# Notebook: a nanobody on the helix and strand edge of a dehydratase

The target is a hydroxymyristoyl-ACP dehydratase from Xanthomonadales, possibly one domain of it. Residues are numbered sequentially along each chain as shown.

Target sequence: MSEHATDRFRVAPDHPALPGHFPGNPLVPGVVVLDRVAAALEARGVVLAGFAQVKFAATLKPGEDARIELEPRDARWRFRVLRDADVVAAGEALAR

The binder covers a mixed surface. One helix supplies greasy V31, V32 and L34, small A38 and A39, acidic D35 and E42, and basic R36. Beside it lie the loop residues V46, V47 and L48 and the strand residues A49, G50 and F51, with H15, P19, P29 and R96 around the rim. A binder here has to satisfy both oil and charge.

The binder is a nanobody, and it is the first parent.

Starting binder sequence: EVQLVESGGGVVQPGGSLRLSCVASRITYGLGLMAWYRQTPGNQRDWLATISLDGRKNYADSVKGRFTVSRDNAKNTVYLQMNSLRPEDTALYYCRDIIRNYWGQGTLVTVSS

Here is the predicted structure of the unmutated complex.
Amino acid sequence: MSEHATDRFRVAPDHPALPGHFPGNPLVPGVVVLDRVAAALEARGVVLAGFAQVKFAATLKPGEDARIELEPRDARWRFRVLRDADVVAAGEALAR
Amino acid sequence: EVQLVESGGGVVQPGGSLRLSCVASRITYGLGLMAWYRQTPGNQRDWLATISLDGRKNYADSVKGRFTVSRDNAKNTVYLQMNSLRPEDTALYYCRDIIRNYWGQGTLVTVSS
Repeated sequence: MSEHATDRFRVAPDHPALPGHFPGNPLVPGVVVLDRVAAALEARGVVLAGFAQVKFAATLKPGEDARIELEPRDARWRFRVLRDADVVAAGEALAR
Repeated sequence: EVQLVESGGGVVQPGGSLRLSCVASRITYGLGLMAWYRQTPGNQRDWLATISLDGRKNYADSVKGRFTVSRDNAKNTVYLQMNSLRPEDTALYYCRDIIRNYWGQGTLVTVSS
């Protein structure tokens, strides 16, 4: 269930920030995925201090819809990035 | 392995300005979330500013209105424009790649009359 517009994202297939390998098997870089987690935290008034225990469990392709789940735990936020039911990335975001 | 190198530090009078640069090398897919910190002797590094991949910026209250973070993704470079400098801004300034948790070596800023 989406609470904020920033809790969902989709990287366009023609996005210029993707590496130069559009033909064949393009993948969304992990830095792009985590940048979107930071944006979702900012929408909640949280300034990111860092990440901990980040795991990338699946790939995300351009054009696929992703959603972000956040769970606050004191100065930490557990996050998951999901494509349908599959976990793409999970970890902790450390708040200021 | 990523390398971050800060430059642009120096000695400046109160009220003056400096522009710091942080150049990244040995990096794949470019820079993501980047931040600036500073440290005085005997203290922990203090967070100053963060800039995201798409240019979203956040600042510590102590530097809002005086410091501006920016980036040039084509050059893998992040900048910190420091205006209206005060003696309290004297510190070793570091850039940090937040996602990869890499730090630069630091560049010294001294604000003295």

In its modelled complex, CDR1 places Y29 on the target's P19 and P29, and L33 on A38 and F51. In CDR2, L53, D54, R56 and N58 line the helix. In CDR3, R96, I98 and I99 meet the strand side, while framework W47 rests on V47 and R96 of the target.

Every structure and every verdict below comes from a prediction model; nobody has measured binding in an assay.

## Round 1: R56K + R96G + I98V

Against the parent, R56K + R96G + I98V likely loses on binding, and by a wide margin. The parent stands. Its R56 forms salt bridges with the target's D35 and E42, its R96 side chain hydrogen-bonds to the backbone of A49, and its I98 packs on G50. With the mutations, the model finds no placement it trusts. Glycine has no side chain to replace what R96 offers, which may contribute, but the three changes can't be separated.

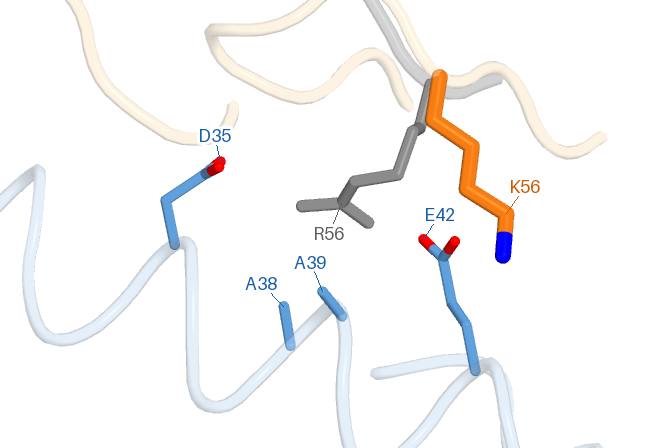
R56K, laid onto the earlier design's pose, with the target's D35, A38, A39 and E42; the old side chain is gray, the new one orange and the target residues blue. Dashes in these pictures mark polar contacts in a single prediction; some don't hold up in repeat predictions, and the text doesn't count them.

## Round 2: Y29R + L33Q + D54N

Due to Y29R + L33Q + D54N, the interaction is predicted to be severely undermined, so the parent stays. Before the change, Y29 sits on the target's two prolines, L33 fills a greasy spot by A38 and F51, and D54 pairs with R36 while lying near like-charged D35. Afterward no reliable pose remains. A plausible reason is that glutamine suits the oily spot poorly and asparagine gives up the charge facing R36, though the round doesn't say which matters more.

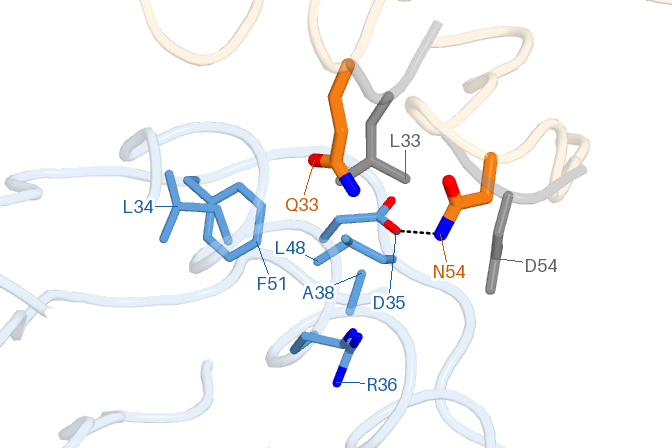
L33Q and D54N beside the target's L34, D35, R36, A38, L48 and F51.

## Round 3: N58Q

Annotation // N58Q // probably a better binder. It becomes the new parent. N58, in CDR2, hydrogen-bonds to the target's E42 and packs on V47. Q58 packs on both residues, and its side chain now hydrogen-bonds to the backbone of V46. Glutamine is the longer of two similar amides, so extra reach probably helps.

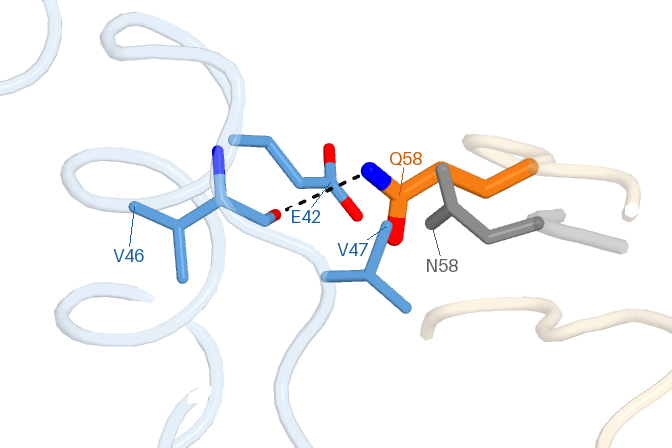
N58Q beside the target's E42, V46 and V47.

## Round 4: S52L

Against the target, S52L makes for a worse binder, by prediction, and the parent is kept. S52 is a small CDR2 residue that only grazes the target's D35. L52 gains packing on A39, but neighboring R56 loses both its hydrogen bond to the D35 backbone and its salt bridge with D35. The bulkier side chain may disturb that arginine, a poor trade for one greasy contact.

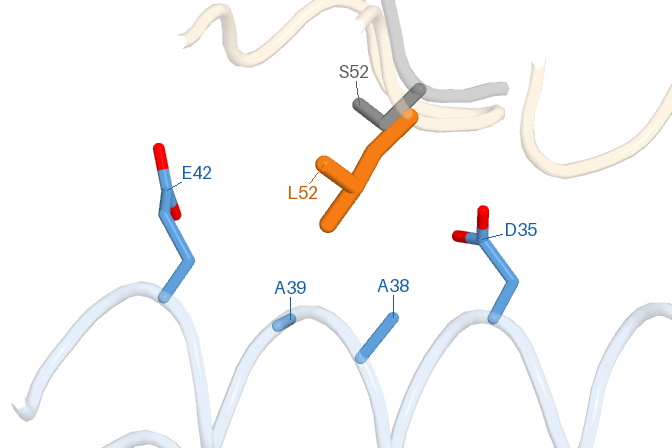
S52L beside the target's D35, A38, A39 and E42.

## Round 5: D54W

Against the parent, D54W likely loses on binding, so it isn't carried forward. D54 has a salt bridge with the target's R36. W54 drops it, and instead hydrogen-bonds to H15 and packs on H15, A17, V32 and D35; I98 also picks up L48. More surface is touched, yet the prediction falls, which suggests that the lost charge pairing counts for more than the added aromatic contact.

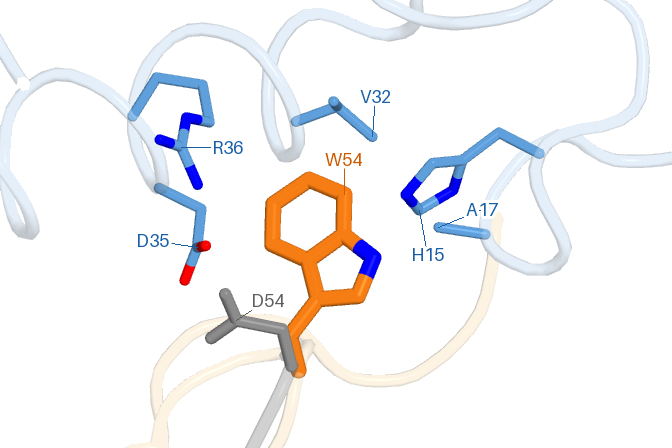
D54W beside the target's H15, A17, V32, D35 and R36.

## Round 6: R56S

Due to R56S, the interaction is predicted to be badly undermined, and the parent remains. S56 is left with only a faint touch on the target's E42, where R56 had salt bridges to D35 and E42 and packing on A39. The damage spreads: L53 loses its backbone hydrogen bond to D35, and D54 its salt bridge with R36. New packing by Y29 on V31 and by I99 on D35 doesn't make up for it. Serine is short and uncharged, so it likely can't answer the two acids.

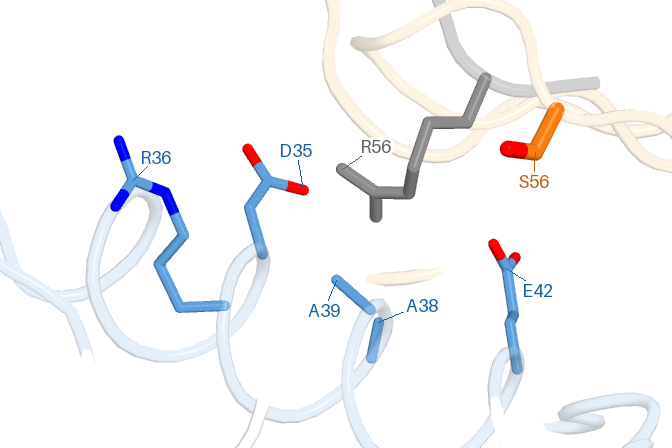
R56S beside the target's D35, R36, A38, A39 and E42.

## Round 7: L33I

Annotation // L33I // probably a better binder. This is the new parent. In the design it replaces, L33 packs on the target's A38 and L48; I33 packs on D35 instead, while I98 in CDR3 gains L48. The two side chains are equally greasy and differ mainly in shape, so a better fit is possible, but these contacts alone don't really explain the gain.

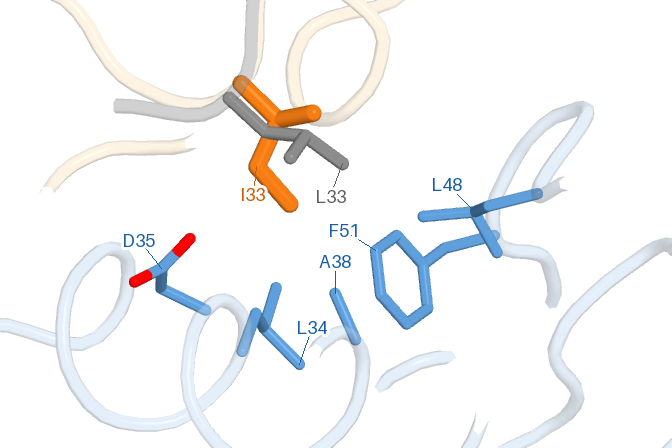
L33I beside the target's L34, D35, A38, L48 and F51.

## Round 8: I98Y

Against the target, I98Y makes for an essentially unchanged binder, as modelled, and the parent stays. I98 packs on the target's L48 and A49. Y98 keeps both, adds G50, and hydrogen-bonds through its side chain to the L48 backbone. I33 also gains L48 and F51, and Q58 gains V47, while Y29 lets go of P19. The picture looks richer than the verdict, and the contacts don't say why.

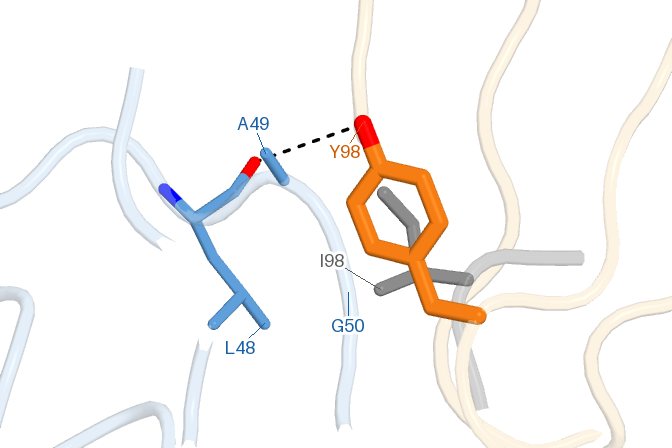
I98Y beside the target's L48, A49 and G50.

## Round 9: G32W

Against the parent, G32W likely ties on binding, so the parent is retained. G32 has no steady partner on the target. W32 packs on V31, and L53 joins it there, but Y29 loses P19 and P29 and Q58 loses its packing on E42. The large aromatic ring seems to buy one contact at the expense of others.

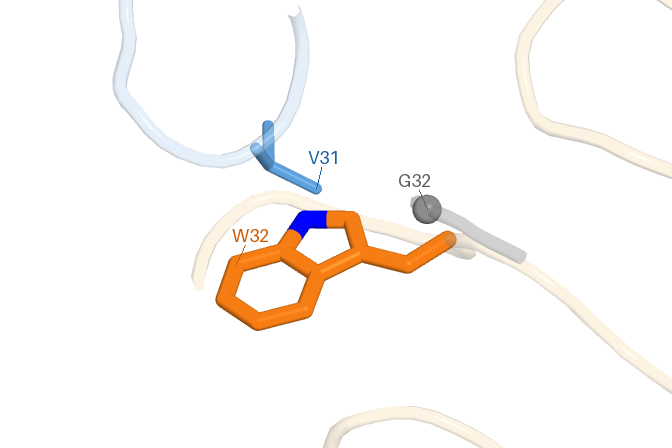
G32W beside the target's V31.

## Round 10: Y29K

Due to Y29K, the interaction is predicted to be more or less undisturbed; the parent is not replaced. Y29 packs on the target's P19 and P29, whereas K29 holds nothing steadily. L53 gains V31. Since losing the tyrosine's packing costs so little, those proline contacts probably contribute little.

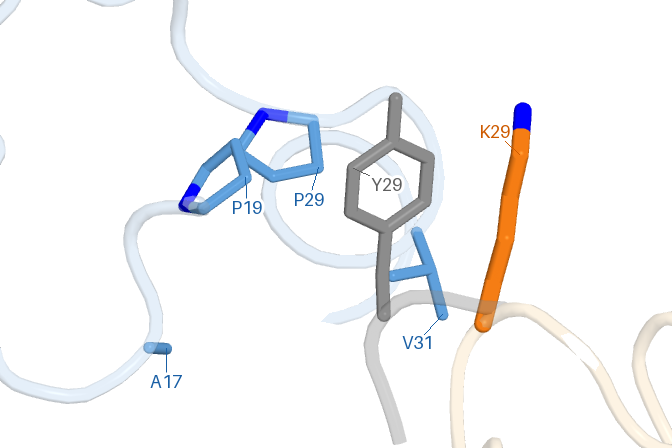
Y29K beside the target's A17, P19, P29 and V31.

## Round 11: S52R + L53D + R96K

Annotation // S52R + L53D + R96K // probably a far worse binder. The parent holds. In it, L53 packs on the target's V32 and D35 and its backbone hydrogen-bonds to D35; S52 just brushes D35; R96 hydrogen-bonds to the A49 backbone. The mutant gives no dependable pose. Putting an acid at 53, near D35 and against a valine, is a likely source of trouble, but the round doesn't isolate it.

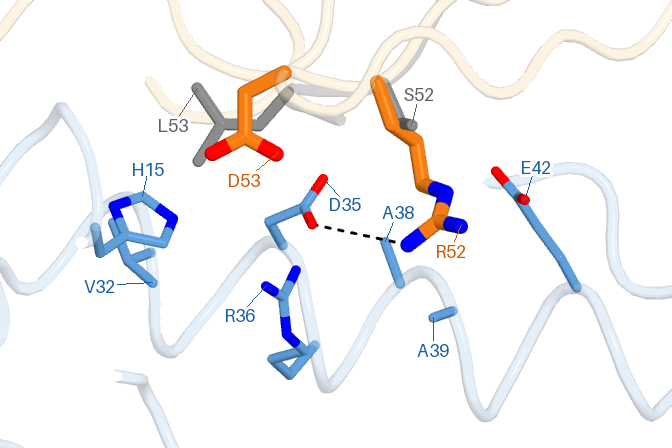
S52R and L53D beside the target's H15, V32, D35, R36, A38, A39 and E42.

## Round 12: R56S

Against the target, R56S makes for a far worse binder, the model predicts, now tested on a different parent from the one in round 6. That parent stays. Its R56 still bridges the target's D35 and E42 and packs on A39, and with serine the model can no longer place the binder with confidence. The earlier inference holds: a short, neutral residue leaves both acids unanswered.

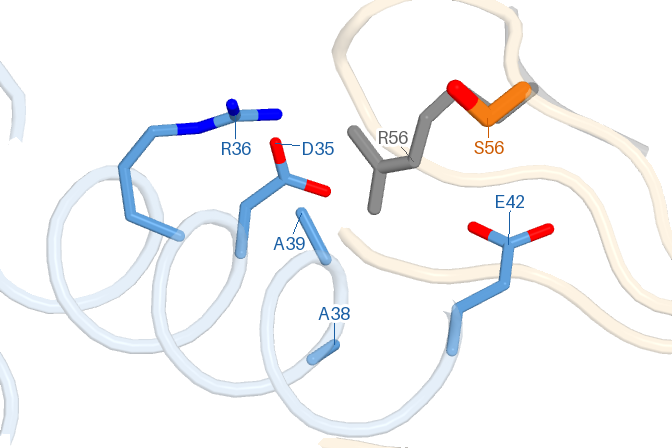
R56S in this later parent, beside the target's D35, R36, A38, A39 and E42.

## Round 13: Y29D + D54E + I98Y

Against the parent, Y29D + D54E + I98Y likely wins on binding, and it takes over as parent. D29 only skims the target's P29 and V31. E54 keeps the salt bridge with R36, still close to like-charged D35, and adds a hydrogen bond to H15. Y98 packs on L48, A49 and G50. Around them, I33 gains L48 and F51 and L53 gains V31, while I99 gives up F51. Glutamate's extra length with the same charge may help, but credit belongs to the trio; I98Y alone was neutral in round 8.

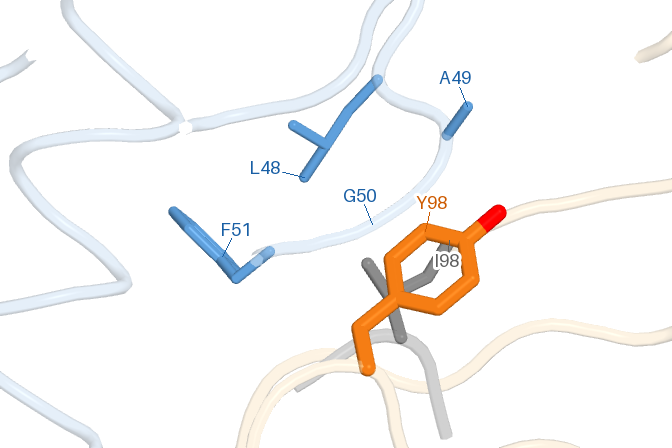
I98Y beside the target's L48, A49, G50 and F51.

## Round 14: D29H

Due to D29H, the interaction is predicted to be practically undisturbed, and the parent carries on. D29 has only slight contact with the target's P29 and V31, and H29 has only a slight one with V31. With so little touching before or after, a small effect is unsurprising.

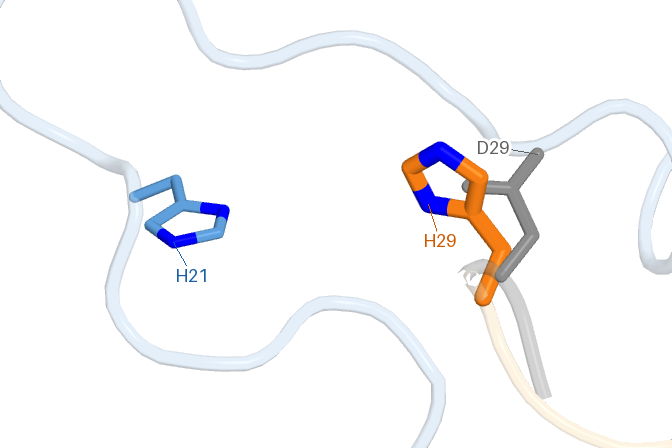
D29H beside the target's H21.

## Round 15: G32D + Q58E + Y98W

Annotation // G32D + Q58E + Y98W // probably a far worse binder. The parent stays. There, Q58 hydrogen-bonds to the backbone of the target's V46 and L48, Y98 packs on L48, A49 and G50, and G32 barely meets V31. The mutant yields no trustworthy pose. Q58E brings a negative charge into the neighborhood of E42, a possible cost, but blame can't be divided among the three.

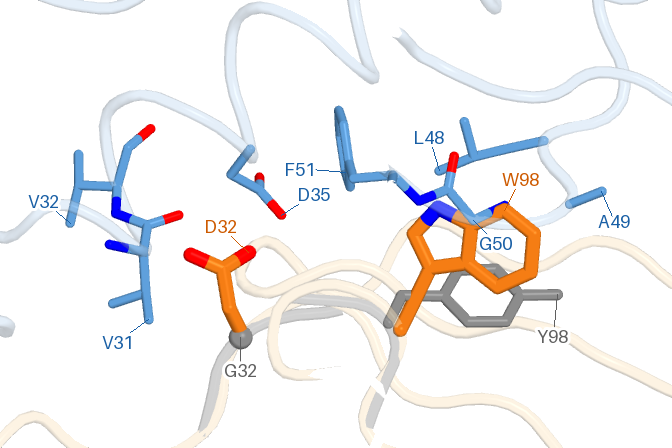
Y98W and G32D, laid onto the earlier design's pose, beside the target's V31, V32, D35, L48, A49, G50 and F51.

## Round 16: R56Y

Against the target, R56Y makes for a far worse binder in the model's estimate, so the parent is unchanged. R56 has its salt bridges with the target's D35 and E42, its hydrogen bond to the D35 backbone, and packing on A39. With Y56, confidence in the pose disappears. Tyrosine has size but no positive charge, which suggests that bulk alone doesn't serve here.

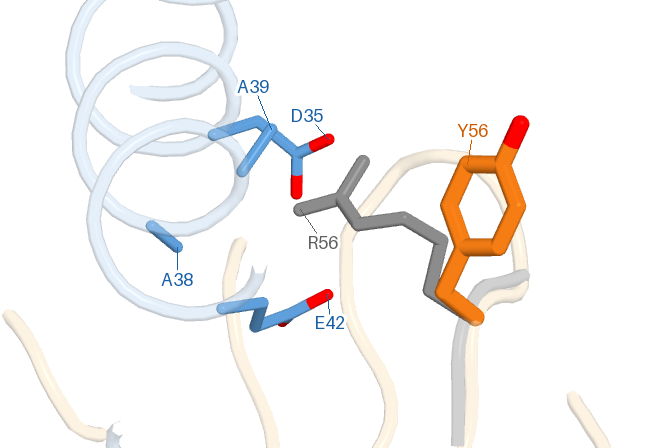
R56Y, laid onto the earlier design's pose, beside the target's D35, A38, A39 and E42.

## Round 17: L53Q

Against the parent, L53Q likely loses on binding, heavily, and is dropped. L53 packs on the target's V31, V32 and D35, with a backbone hydrogen bond to D35. Q53 leaves no pose the model stands behind. A polar amide is probably a poor match for the two valines.

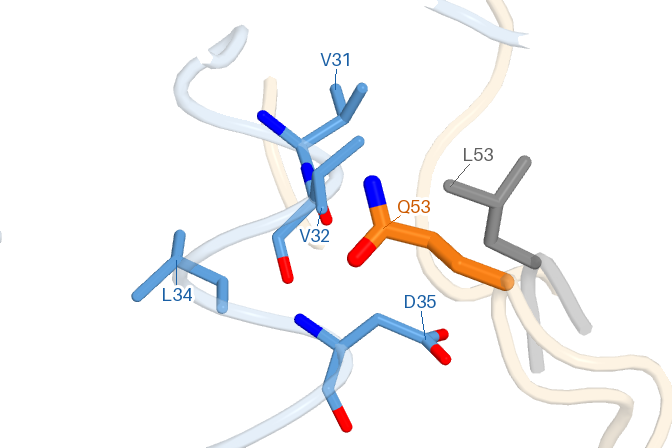
L53Q, laid onto the earlier design's pose, beside the target's V31, V32, L34 and D35.

## Round 18: D29I + S52K + Y98V

Due to D29I + S52K + Y98V, the interaction is predicted to be gravely undermined, and the parent is kept. K52 gains a salt bridge with the target's E42, but V98 retains only L48 of Y98's three contacts, and I29 holds nothing steadily. I33 loses L48 and F51, and L53 loses V31. Valine's smaller surface may be part of the reason, though the changes came together.

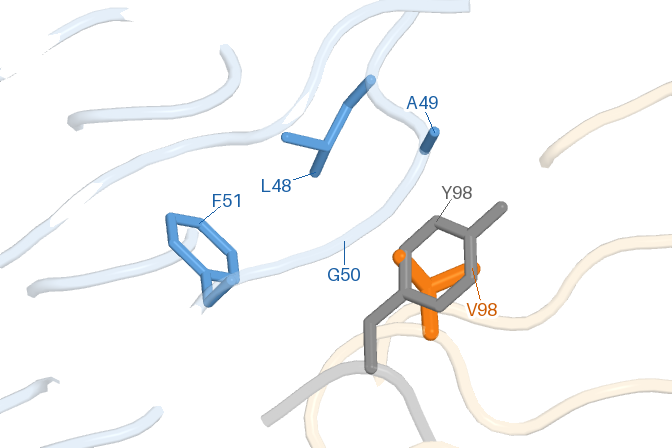
Y98V beside the target's L48, A49, G50 and F51.

## The best design

The overall best is the round 13 design, which carries Y29D, L33I, D54E, N58Q and I98Y relative to the start. It is predicted to bind far better than the starting binder, with a confident modelled interface.

Final binder sequence: EVQLVESGGGVVQPGGSLRLSCVASRITDGLGIMAWYRQTPGNQRDWLATISLEGRKQYADSVKGRFTVSRDNAKNTVYLQMNSLRPEDTALYYCRDYIRNYWGQGTLVTVSS

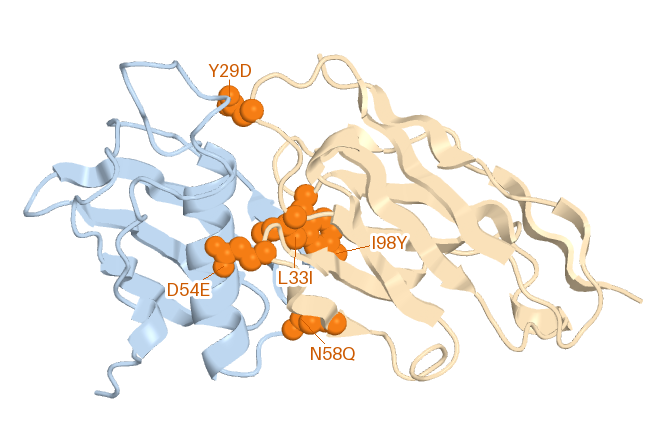
The whole final complex, with the target in pale blue, the binder in pale orange, and the side chains that differ from the start as orange spheres.

## What this target wants from a binder

The predictions favor a charged center flanked by greasy contacts. Position 56 is the clearest case: keep arginine, facing the target's D35 and E42. Serine fails there on two parents and tyrosine on one; lysine was tried only in company. Position 54 favors an acid opposite R36. Tryptophan alone is worse, and glutamate appears in the best design, though its own share is unproven.

Position 53 wants a greasy side chain against V31 and V32, since glutamine alone is predicted to be very costly. At 33, isoleucine is favored over leucine. At 58, glutamine is favored over asparagine, with the longer amide reaching the V46 backbone. At 98, tyrosine covers L48, A49 and G50, but its benefit appears only in combination; valine and tryptophan were seen only in losing groups.

Position 52 is best left small: leucine alone hurts, and the groups containing arginine or lysine also fail. Position 29 is forgiving, with lysine and histidine each roughly neutral. R96 looks worth keeping for its bond to A49, but it was changed only alongside others, and W47 and I99 were never tested. Above all, avoid trading the charge pairs on the helix for extra greasy or aromatic surface.